Designing an antibody Fv against YjiE

The target is the HTH-type transcriptional regulator YjiE from Pseudomonadota.

Target sequence: MNFSWLDDFLALDSTGNFSRAAEMRHMTQPAFGRRIKSLEEWIGTELFDRSTHPIRLTVAGEWFRTTATELLEQIAKVPGEARRIAQATSSSLPFAATHALSFTFLPGWLQKFDALTTGGT

Starting Fv, numbered sequentially along the heavy (H:) and light (L:) chains, with unprefixed residues belonging to the target: VH: QVQLVQSGAEVKKPGSSVKVSCKASGGTLNDYTVSWVRQAPGQGLEWMGGIYPLFDATNYAQKFQGRVTITADESSAYMELSSLRSEDTAVYYCATGNEEAGEYALGYWGQGTLVTVSS VL: DIQMTQSPSTLSASVGDRVTITCRASQNIERLLAWYQQKPGKAPNLLIYKDNTLRTGVPSRFSGSGSGTEFTLTISSLQPDDLATYYCQQSGSRYTFGQGTKVEVK

Computed backbone of the complex, before any changes:
């Protein structure tokens, strides 16, 4: 699974049109179409209803919109949070504080990633 | 460059069905929507429907819903029109997007297939 | 379904004239409009897509303009090779063609 497929999904959702979404994503329509197909194959179900105009989400697609948005927001925060933690650990509270932050910060967020990357049935 | 070659002319009776084929050479049909467009004698162009072969996703004009069936594989597309009437006498074109225009327009066209419906 | 209305139905012009063909959509289609040229006995040929983008190889005397519901194809200086029927087509919801505009010599 490629995380850029989340941006591809959101582009198709917002435009309802493969050519417009591909243009937003700065690629050809065939390349974009294959990326959406790969995402749906990895998920194991269709996320888009292609019998409608504009193209709409399936029930699974509606759930995935929320999940994709949350994942992209968390990914966007990662560099800043990592730098902030590195600065805090290098200045004054090396071992005990770092250990507590590790247990509190990571488990739930990583579990959501793991569920997506293992491609449930 | 893709070339689209269609099946030959047909003469049909009212109430029957016709199946027109469209074969791609020099490329594949999977990349873009393949459309069927007809033109009655002396009349304008009429979009009937299309298929995006990558997804096997079909889309029909409301006028033809229930009478038209469009299918495709990697190299060919097919249009079947049922319950034929004399008004269905037309030239039937297959057409597809290209790298430049994508789904915005139909960049490649077949030569057309005349279907004549007469008793 | 989005209806497309072209005007005029027939247009007589001399070589060198500026020719203008209009197309009106029944609802807002943004810039999702294409123009085609068709000569007798031939398949249509794409000229312009996305309102004003010339297909590669189309002469620069062809131009498109408009947005929303009103669109114009302009031929700045009519040539003998431009005598044909012209169609607009929307791609906002499925495809719908205008009824055509025949350009004839005066």
């Amino acid at each position: 699974m490629n995380f850029s497929w989340l941006d591809d999904f959101l582009a198709l959702d917002s435009t309802g049109n493969f050519s417009r979404a591909a243009e937003m994503r700065h690629m050809t329509q065939p390349a974009f179409g294959r990326r959406i197909k790969s995402l749906e194959e990895w998920i194991g179900t269709e996320l888009f209803d292609r019998s409608t105009h504009p193209i709409r989400l399936t029930v699974a697609g509606e759930w995935f919109r929320t999940t994709a948005t949350e994942l992209l927001e968390q990914i966007a925060k990662v560099p800043g949070e990592a730098r902030r933690i590195a600065q805090a650990t290098s200045s004054s509270l090396p071992f005990a504080a770092t250990h507590a932050l590790s247990f509190t910060f990571l488990p739930g967020w990583l579990q959501k990633f793991d569920a997506l990357t293992t491609g449930g049935t | 460059q893709v070339q689209l070659v269609q099946s030959g002319a047909e003469v049909k009776k009212p109430g029957s069905s016709v199946k027109v084929s469209c074969k791609a050479s020099g490329g594949t049909l999977n990349d873009y929507t393949v459309s069927w467009v007809r033109q009655a004698p002396g009349q304008g162009l009429e979009w009937m429907g299309g298929i995006y072969p990558l997804f096997d996703a079909t889309n029909y004009a409301q006028k033809f819903q229930g009478r038209v069936t469009i299918t495709a594989d990697e190299s060919s597309a097919y249009m079947e029109l049922s319950s034929l009437r004399s008004e269905d006498t037309a030239v039937y074109y297959c057409a597809t997007g290209n790298e430049e225009a994508g789904e915005y327009a139909l960049g490649y066209w077949g030569q057309g297939t005349l279907v004549t419906v007469s008793s | 379904d989005i209806q497309m209305t072209q005007s005029p139905s027939t247009l007589s012009a001399s070589v060198g004239d500026r020719v203008t063909i209009t197309c009106r959509a029944s609802q807002n289609i943004e810039r999702l409009l294409a123009w085609y040229q068709q000569k007798p006995g031939k398949a249509p040929n794409l000229l312009i897509y996305k309102d004003n983008t010339l297909r590669t190889g189309v002469p620069s005397r062809f131009s498109g303009s408009g947005s929303g519901t009103e669109f114009t194809l302009t031929i700045s200086s009519l040539q003998p090779d431009d005598l044909a029927t012209y169609y607009c087509q929307q791609s906002g919801s499925r495809y719908t063609f205008g009824q055509g505009t025949k350009v004839e010599v005066k």

All structures and mutation effects here are predicted by a model, not measured.

What happens if we change Y to V at position H:32 in CDR-H1 and Y to K at position H:52 in CDR-H2? The pair is computed to be strongly unfavorable, so the starting design remains our reference, the best design so far. There, H:Y32 rests against Q29 and P30, and H:Y52 against F18. The model cannot place the variant reliably, leaving no new contacts to read. Losing two broad aromatic surfaces is a plausible cause, but we cannot divide the blame.

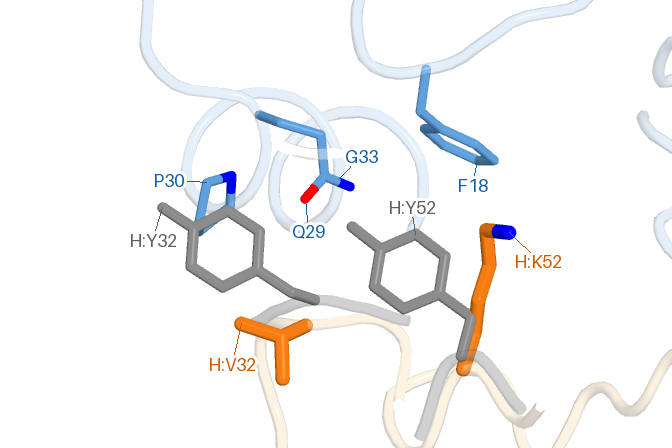
Y to V at H:32 and Y to K at H:52 near F18, Q29, P30 and G33, with old side chains gray, new ones orange and target residues blue. Throughout, dashed lines are the polar contacts of just the one model drawn; the text follows the consensus of the predictions, so the two can differ.

How about D to F at position H:31 in CDR-H1, together with L to N at position H:54 in CDR-H2? This variant is far less likely to bind, by the model, and is dropped. In the reference, H:D31 touches P30 and forms a salt bridge with R34, while H:L54 lies across G33, R34 and K37 and hydrogen bonds to K37 through its backbone. Phenylalanine cannot pair with a charge, and asparagine offers less nonpolar surface than leucine. With the variant's placement uncertain, either could be responsible.

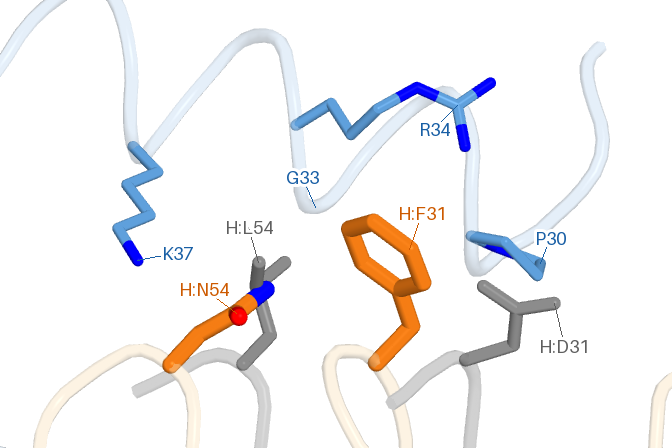
D to F at H:31 and L to N at H:54, shown with P30, G33, R34 and K37.

Suppose we make A to V at position H:57 in CDR-H2 and R to G at position L:94 in CDR-L3? The combination is computed to be highly unfavorable, and the reference stands. The original residues both meet a target loop, H:A57 at R50 and L:R94 at the histidine H53. Valine might crowd the first site, or glycine might leave the second bare, but no dependable structure emerges to settle it.

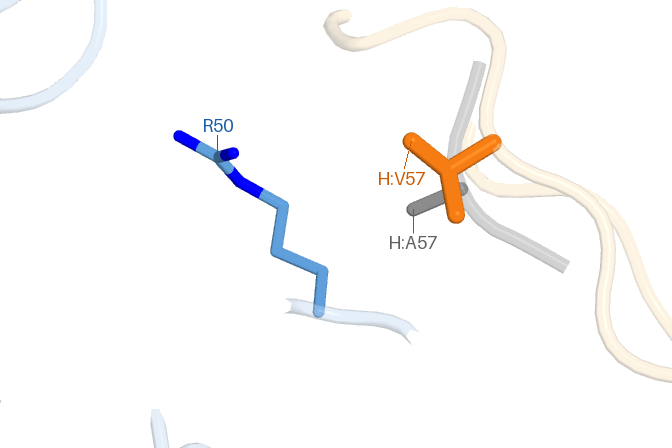
A to V at H:57 beside R50.

What does L to Y at position H:54 do on its own? By the model, it makes the Fv less likely to bind, so leucine stays. Tyrosine still reaches R34 and K37, but the contact with G33 and the backbone hydrogen bond to K37 disappear, and neighboring H:F55 loses I36. A glycine lets a partner come close to a helix, and the bulky ring probably fits that spot less snugly than leucine.

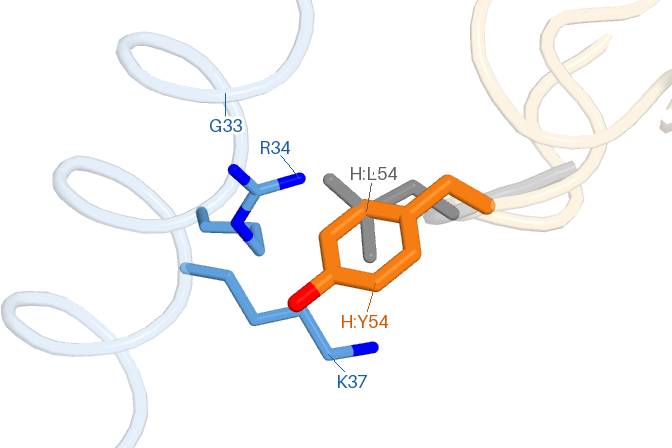
L to Y at H:54, with G33, R34 and K37.

And Y to N at position H:32? This mutation is computed to be unfavorable and is not kept. Where tyrosine lay against Q29 and P30, the shorter asparagine only grazes them. H:Y52 gains a hydrogen bond to Q29, but H:E103 loses both of its bonds to that residue. The ring seems to cover this patch and help hold Q29 where CDR-H3 can engage it.

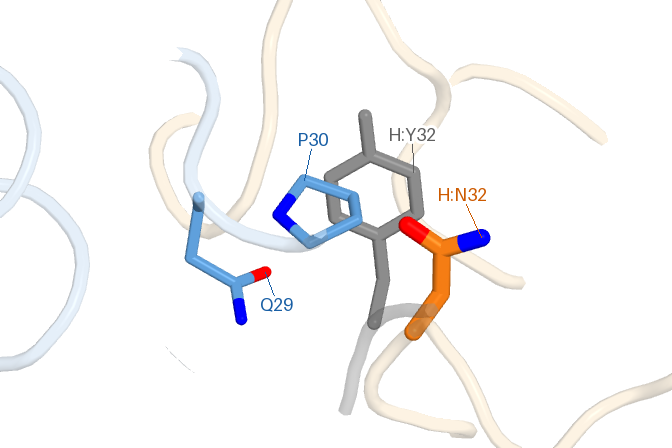
Y to N at H:32 next to Q29 and P30.

Moving to the light chain, what follows from E to Y at position L:30 in CDR-L1? The variant is less likely to bind, by the model, and we keep the glutamate. L:E30 forms a salt bridge with R20, whereas tyrosine finds no lasting contact with the target. An aromatic ring can stack against arginine, but here the opposite charge appears to be what counts.

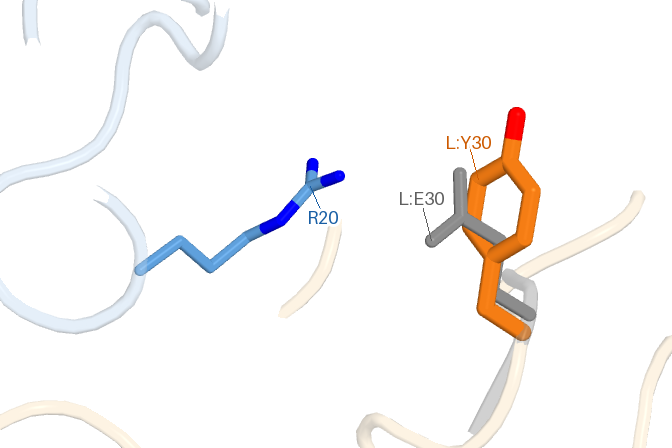
E to Y at L:30, shown with R20.

What if F to Y at position H:55 in CDR-H2 is combined with R to V at position L:94? Together they are computed to be favorable, and this variant becomes the reference. H:F55 sat among F18, G33, I36, K37 and R50. Tyrosine keeps F18, I36 and R50, trades G33 and K37 for E40 and I55, hydrogen bonds to E40 and R50, and also bonds to R50 through its backbone. A ring with a hydroxyl suits a site that mixes nonpolar and charged groups.

L:V94 touches H53 as arginine did and adds a backbone hydrogen bond to it. Nearby, H:T58 gains a backbone-to-backbone bond with R50, H:Y52 reaches Q29 and H:L54 reaches P30, although H:L54 stops packing against K37 and H:E103 loses one bond to Q29. Both mutations look helpful, but neither can be credited alone.

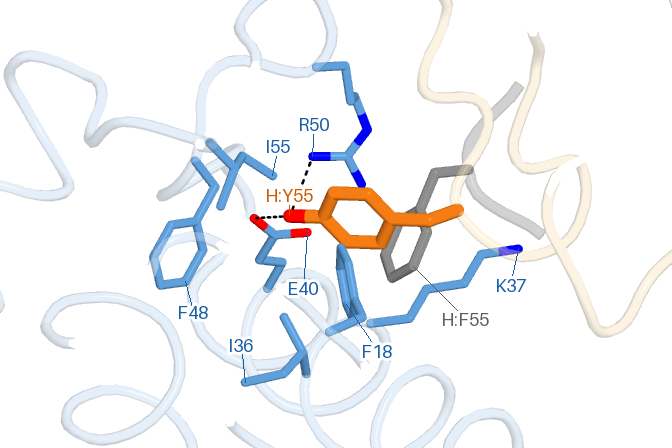
F to Y at H:55 among F18, I36, K37, E40, F48, R50 and I55.

How does E to D at position H:103 in CDR-H3 fare? The model makes this variant more likely to bind, and it takes over as the reference. Glutamate touched F18 and Q29, with backbone hydrogen bonds to S19 and Q29. Aspartate gives up F18, retains the rest and adds a side-chain hydrogen bond to Q29. The charge is unchanged, so the gain probably comes from a shorter, less flexible side chain that positions its carboxylate better.

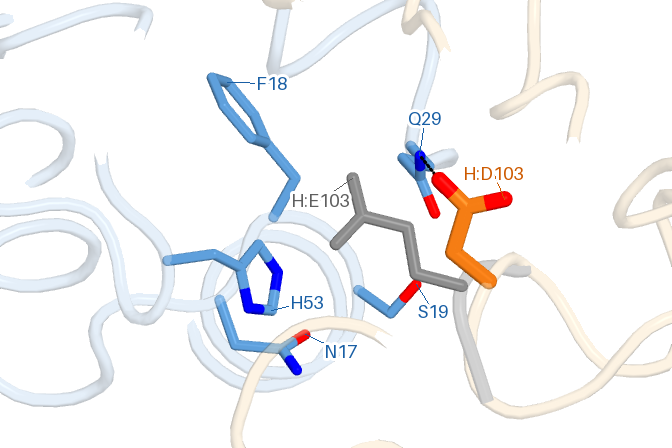
E to D at H:103, with N17, F18, S19, Q29 and H53.

Now what about D to Y at position H:31? It is computed to be very unfavorable, and aspartate stays. Both residues touch P30, and the current reference no longer shows the salt bridge to R34, so we cannot blame the loss of that bond. The changes lie in CDR-H2: H:Y52 leaves Q29, H:L54 loses its backbone bond to K37, and H:Y55 leaves I55. A large ring may shift the Fv on the target, which would also fit the earlier variant containing phenylalanine here.

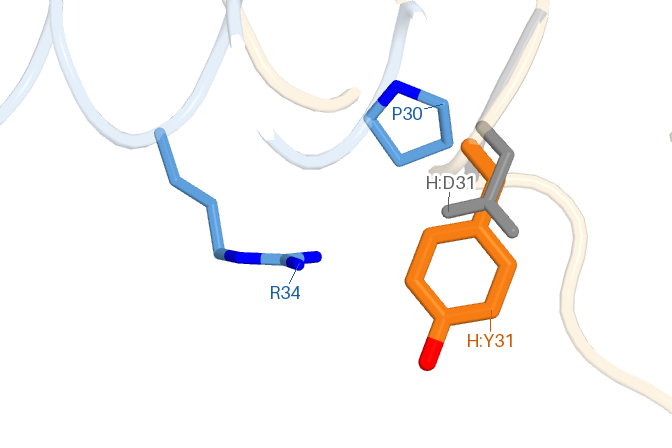
D to Y at H:31 near P30 and R34.

What do we get from A to S at position H:57? The computed effect is about neutral, and the reference keeps alanine. Serine preserves the contact with R50 and adds a hydrogen bond to its backbone, while L:S93 gains one to H53. New hydrogen bonds need not bring a net gain, perhaps because polar groups must give up bonds to water to form them.

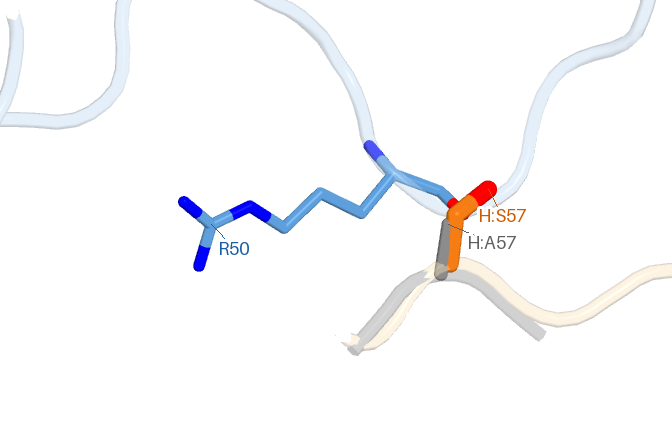
A to S at H:57 beside R50.

Consider Y to R at position H:55: what is the result? Binding becomes less likely, by the model, so tyrosine is retained. Arginine forms a salt bridge with E40 and a hydrogen bond to the backbone of F48, and keeps the F18 contact and the backbone bond to R50. Yet it no longer packs against I36, R50 or I55. H:Y52 also loses Q29, and H:L54 loses P30 and its bond to K37. A charge pair apparently cannot replace the ring that fills this site.

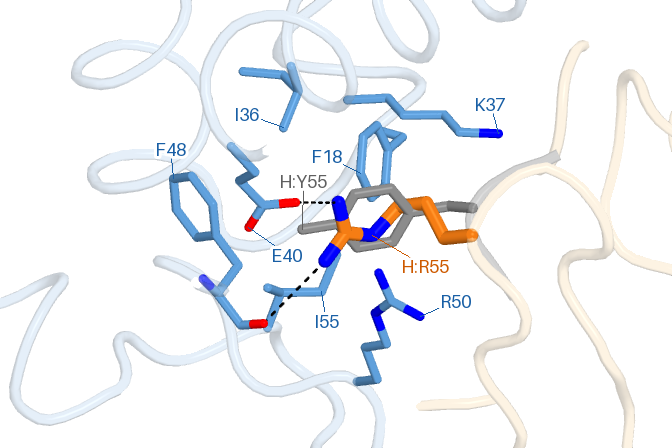
Y to R at H:55 among F18, I36, K37, E40, F48, R50 and I55.

What comes of Y to A at position H:52? The mutation is computed to be severely unfavorable and is discarded. Tyrosine spanned F18 and Q29, but alanine holds no steady contact, and the Fv adopts a different pose. This suggests that the ring helps set the whole orientation, consistent with the earlier pair that put lysine here.

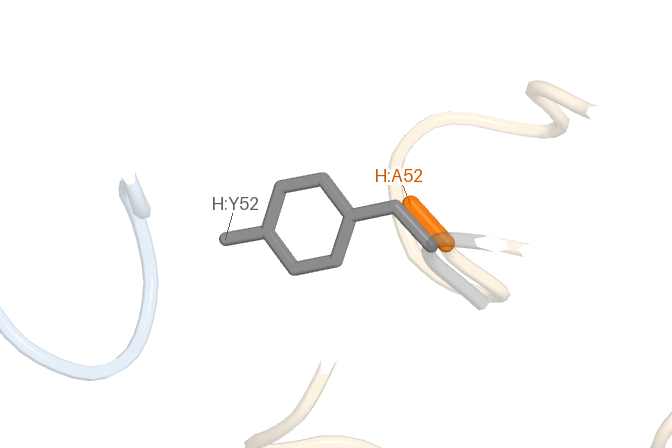
Y to A at H:52, with the old binder laid onto the new pose and no target residue near enough to draw.

How does the model respond to T to N at position H:58 in CDR-H2? The variant is about as likely to bind as the reference, which stays unchanged. Both residues make the same backbone-to-backbone hydrogen bond with R50. Since that bond uses no side-chain atoms, tolerance of this swap makes sense.

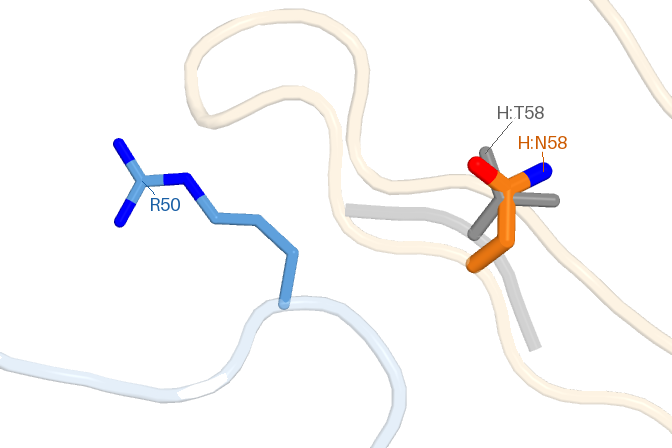
T to N at H:58, shown with R50.

And G to N at position H:102 in CDR-H3? This is computed to be favorable, giving us a new reference. Glycine only brushed S19 and Q29, while asparagine packs against Q29. H:D103 gives up its own packing there but keeps its hydrogen bonds, and H:Y104 now also rests against E23. The added side chain probably fills a gap and may steady the loop.

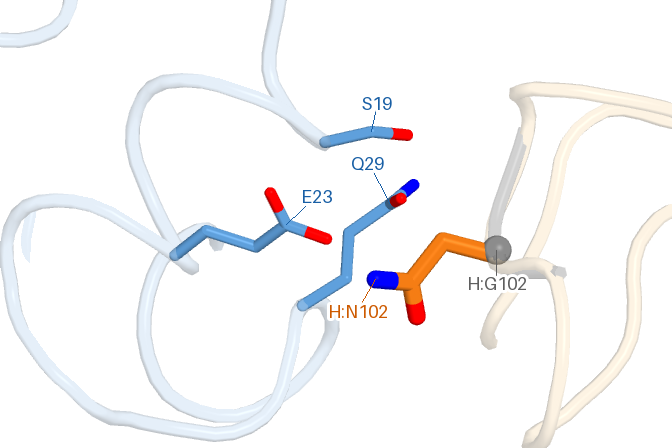
G to N at H:102, with S19, E23 and Q29.

That variant is the best overall. It carries F to Y at H:55, N in place of G at H:102, E to D at H:103 and R to V at L:94. By the model, it is far more likely to bind than the starting Fv, and its interface is predicted with confidence.

Final sequence: VH: QVQLVQSGAEVKKPGSSVKVSCKASGGTLNDYTVSWVRQAPGQGLEWMGGIYPLYDATNYAQKFQGRVTITADESSAYMELSSLRSEDTAVYYCATGNEEANDYALGYWGQGTLVTVSS VL: DIQMTQSPSTLSASVGDRVTITCRASQNIERLLAWYQQKPGKAPNLLIYKDNTLRTGVPSRFSGSGSGTEFTLTISSLQPDDLATYYCQQSGSVYTFGQGTKVEVK

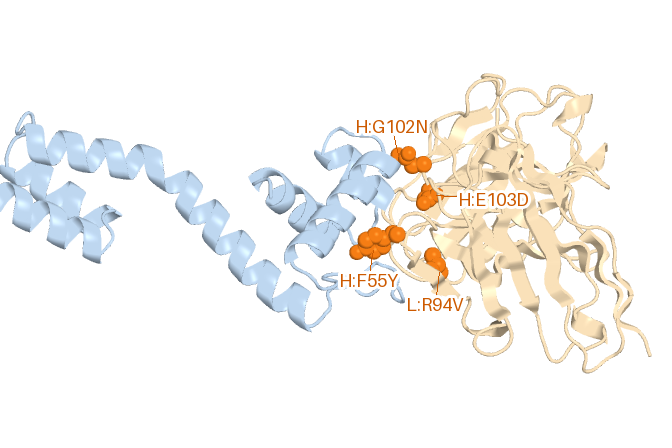
The whole final complex, with the target pale blue, the binder pale orange and side chains that differ from the start as orange spheres.

So what does this target want from a binder? On its helices, the predictions favor tyrosine at H:52 against F18 and Q29, tyrosine at H:32 over Q29 and P30, and leucine at H:54 close to G33. They favor a ring at H:55, where tyrosine packs against F18 and I36 while hydrogen bonding to E40 and R50. Around Q29, they prefer short polar side chains, asparagine at H:102 and aspartate at H:103.

The charged pair R20 and E23 is met by L:E30, L:K50 and H:Y104, though only the first was varied. The loop from R50 to H53 is held largely through backbone hydrogen bonds, with alanine or serine acceptable at H:57, threonine or asparagine at H:58, and valine at L:94, tested only alongside H:Y55. The predictions argue against bulky rings at H:31 and H:54, shrinking the tyrosines at H:32 and H:52, replacing the acid at L:30 with a ring, and trading the packing at H:55 for a salt bridge.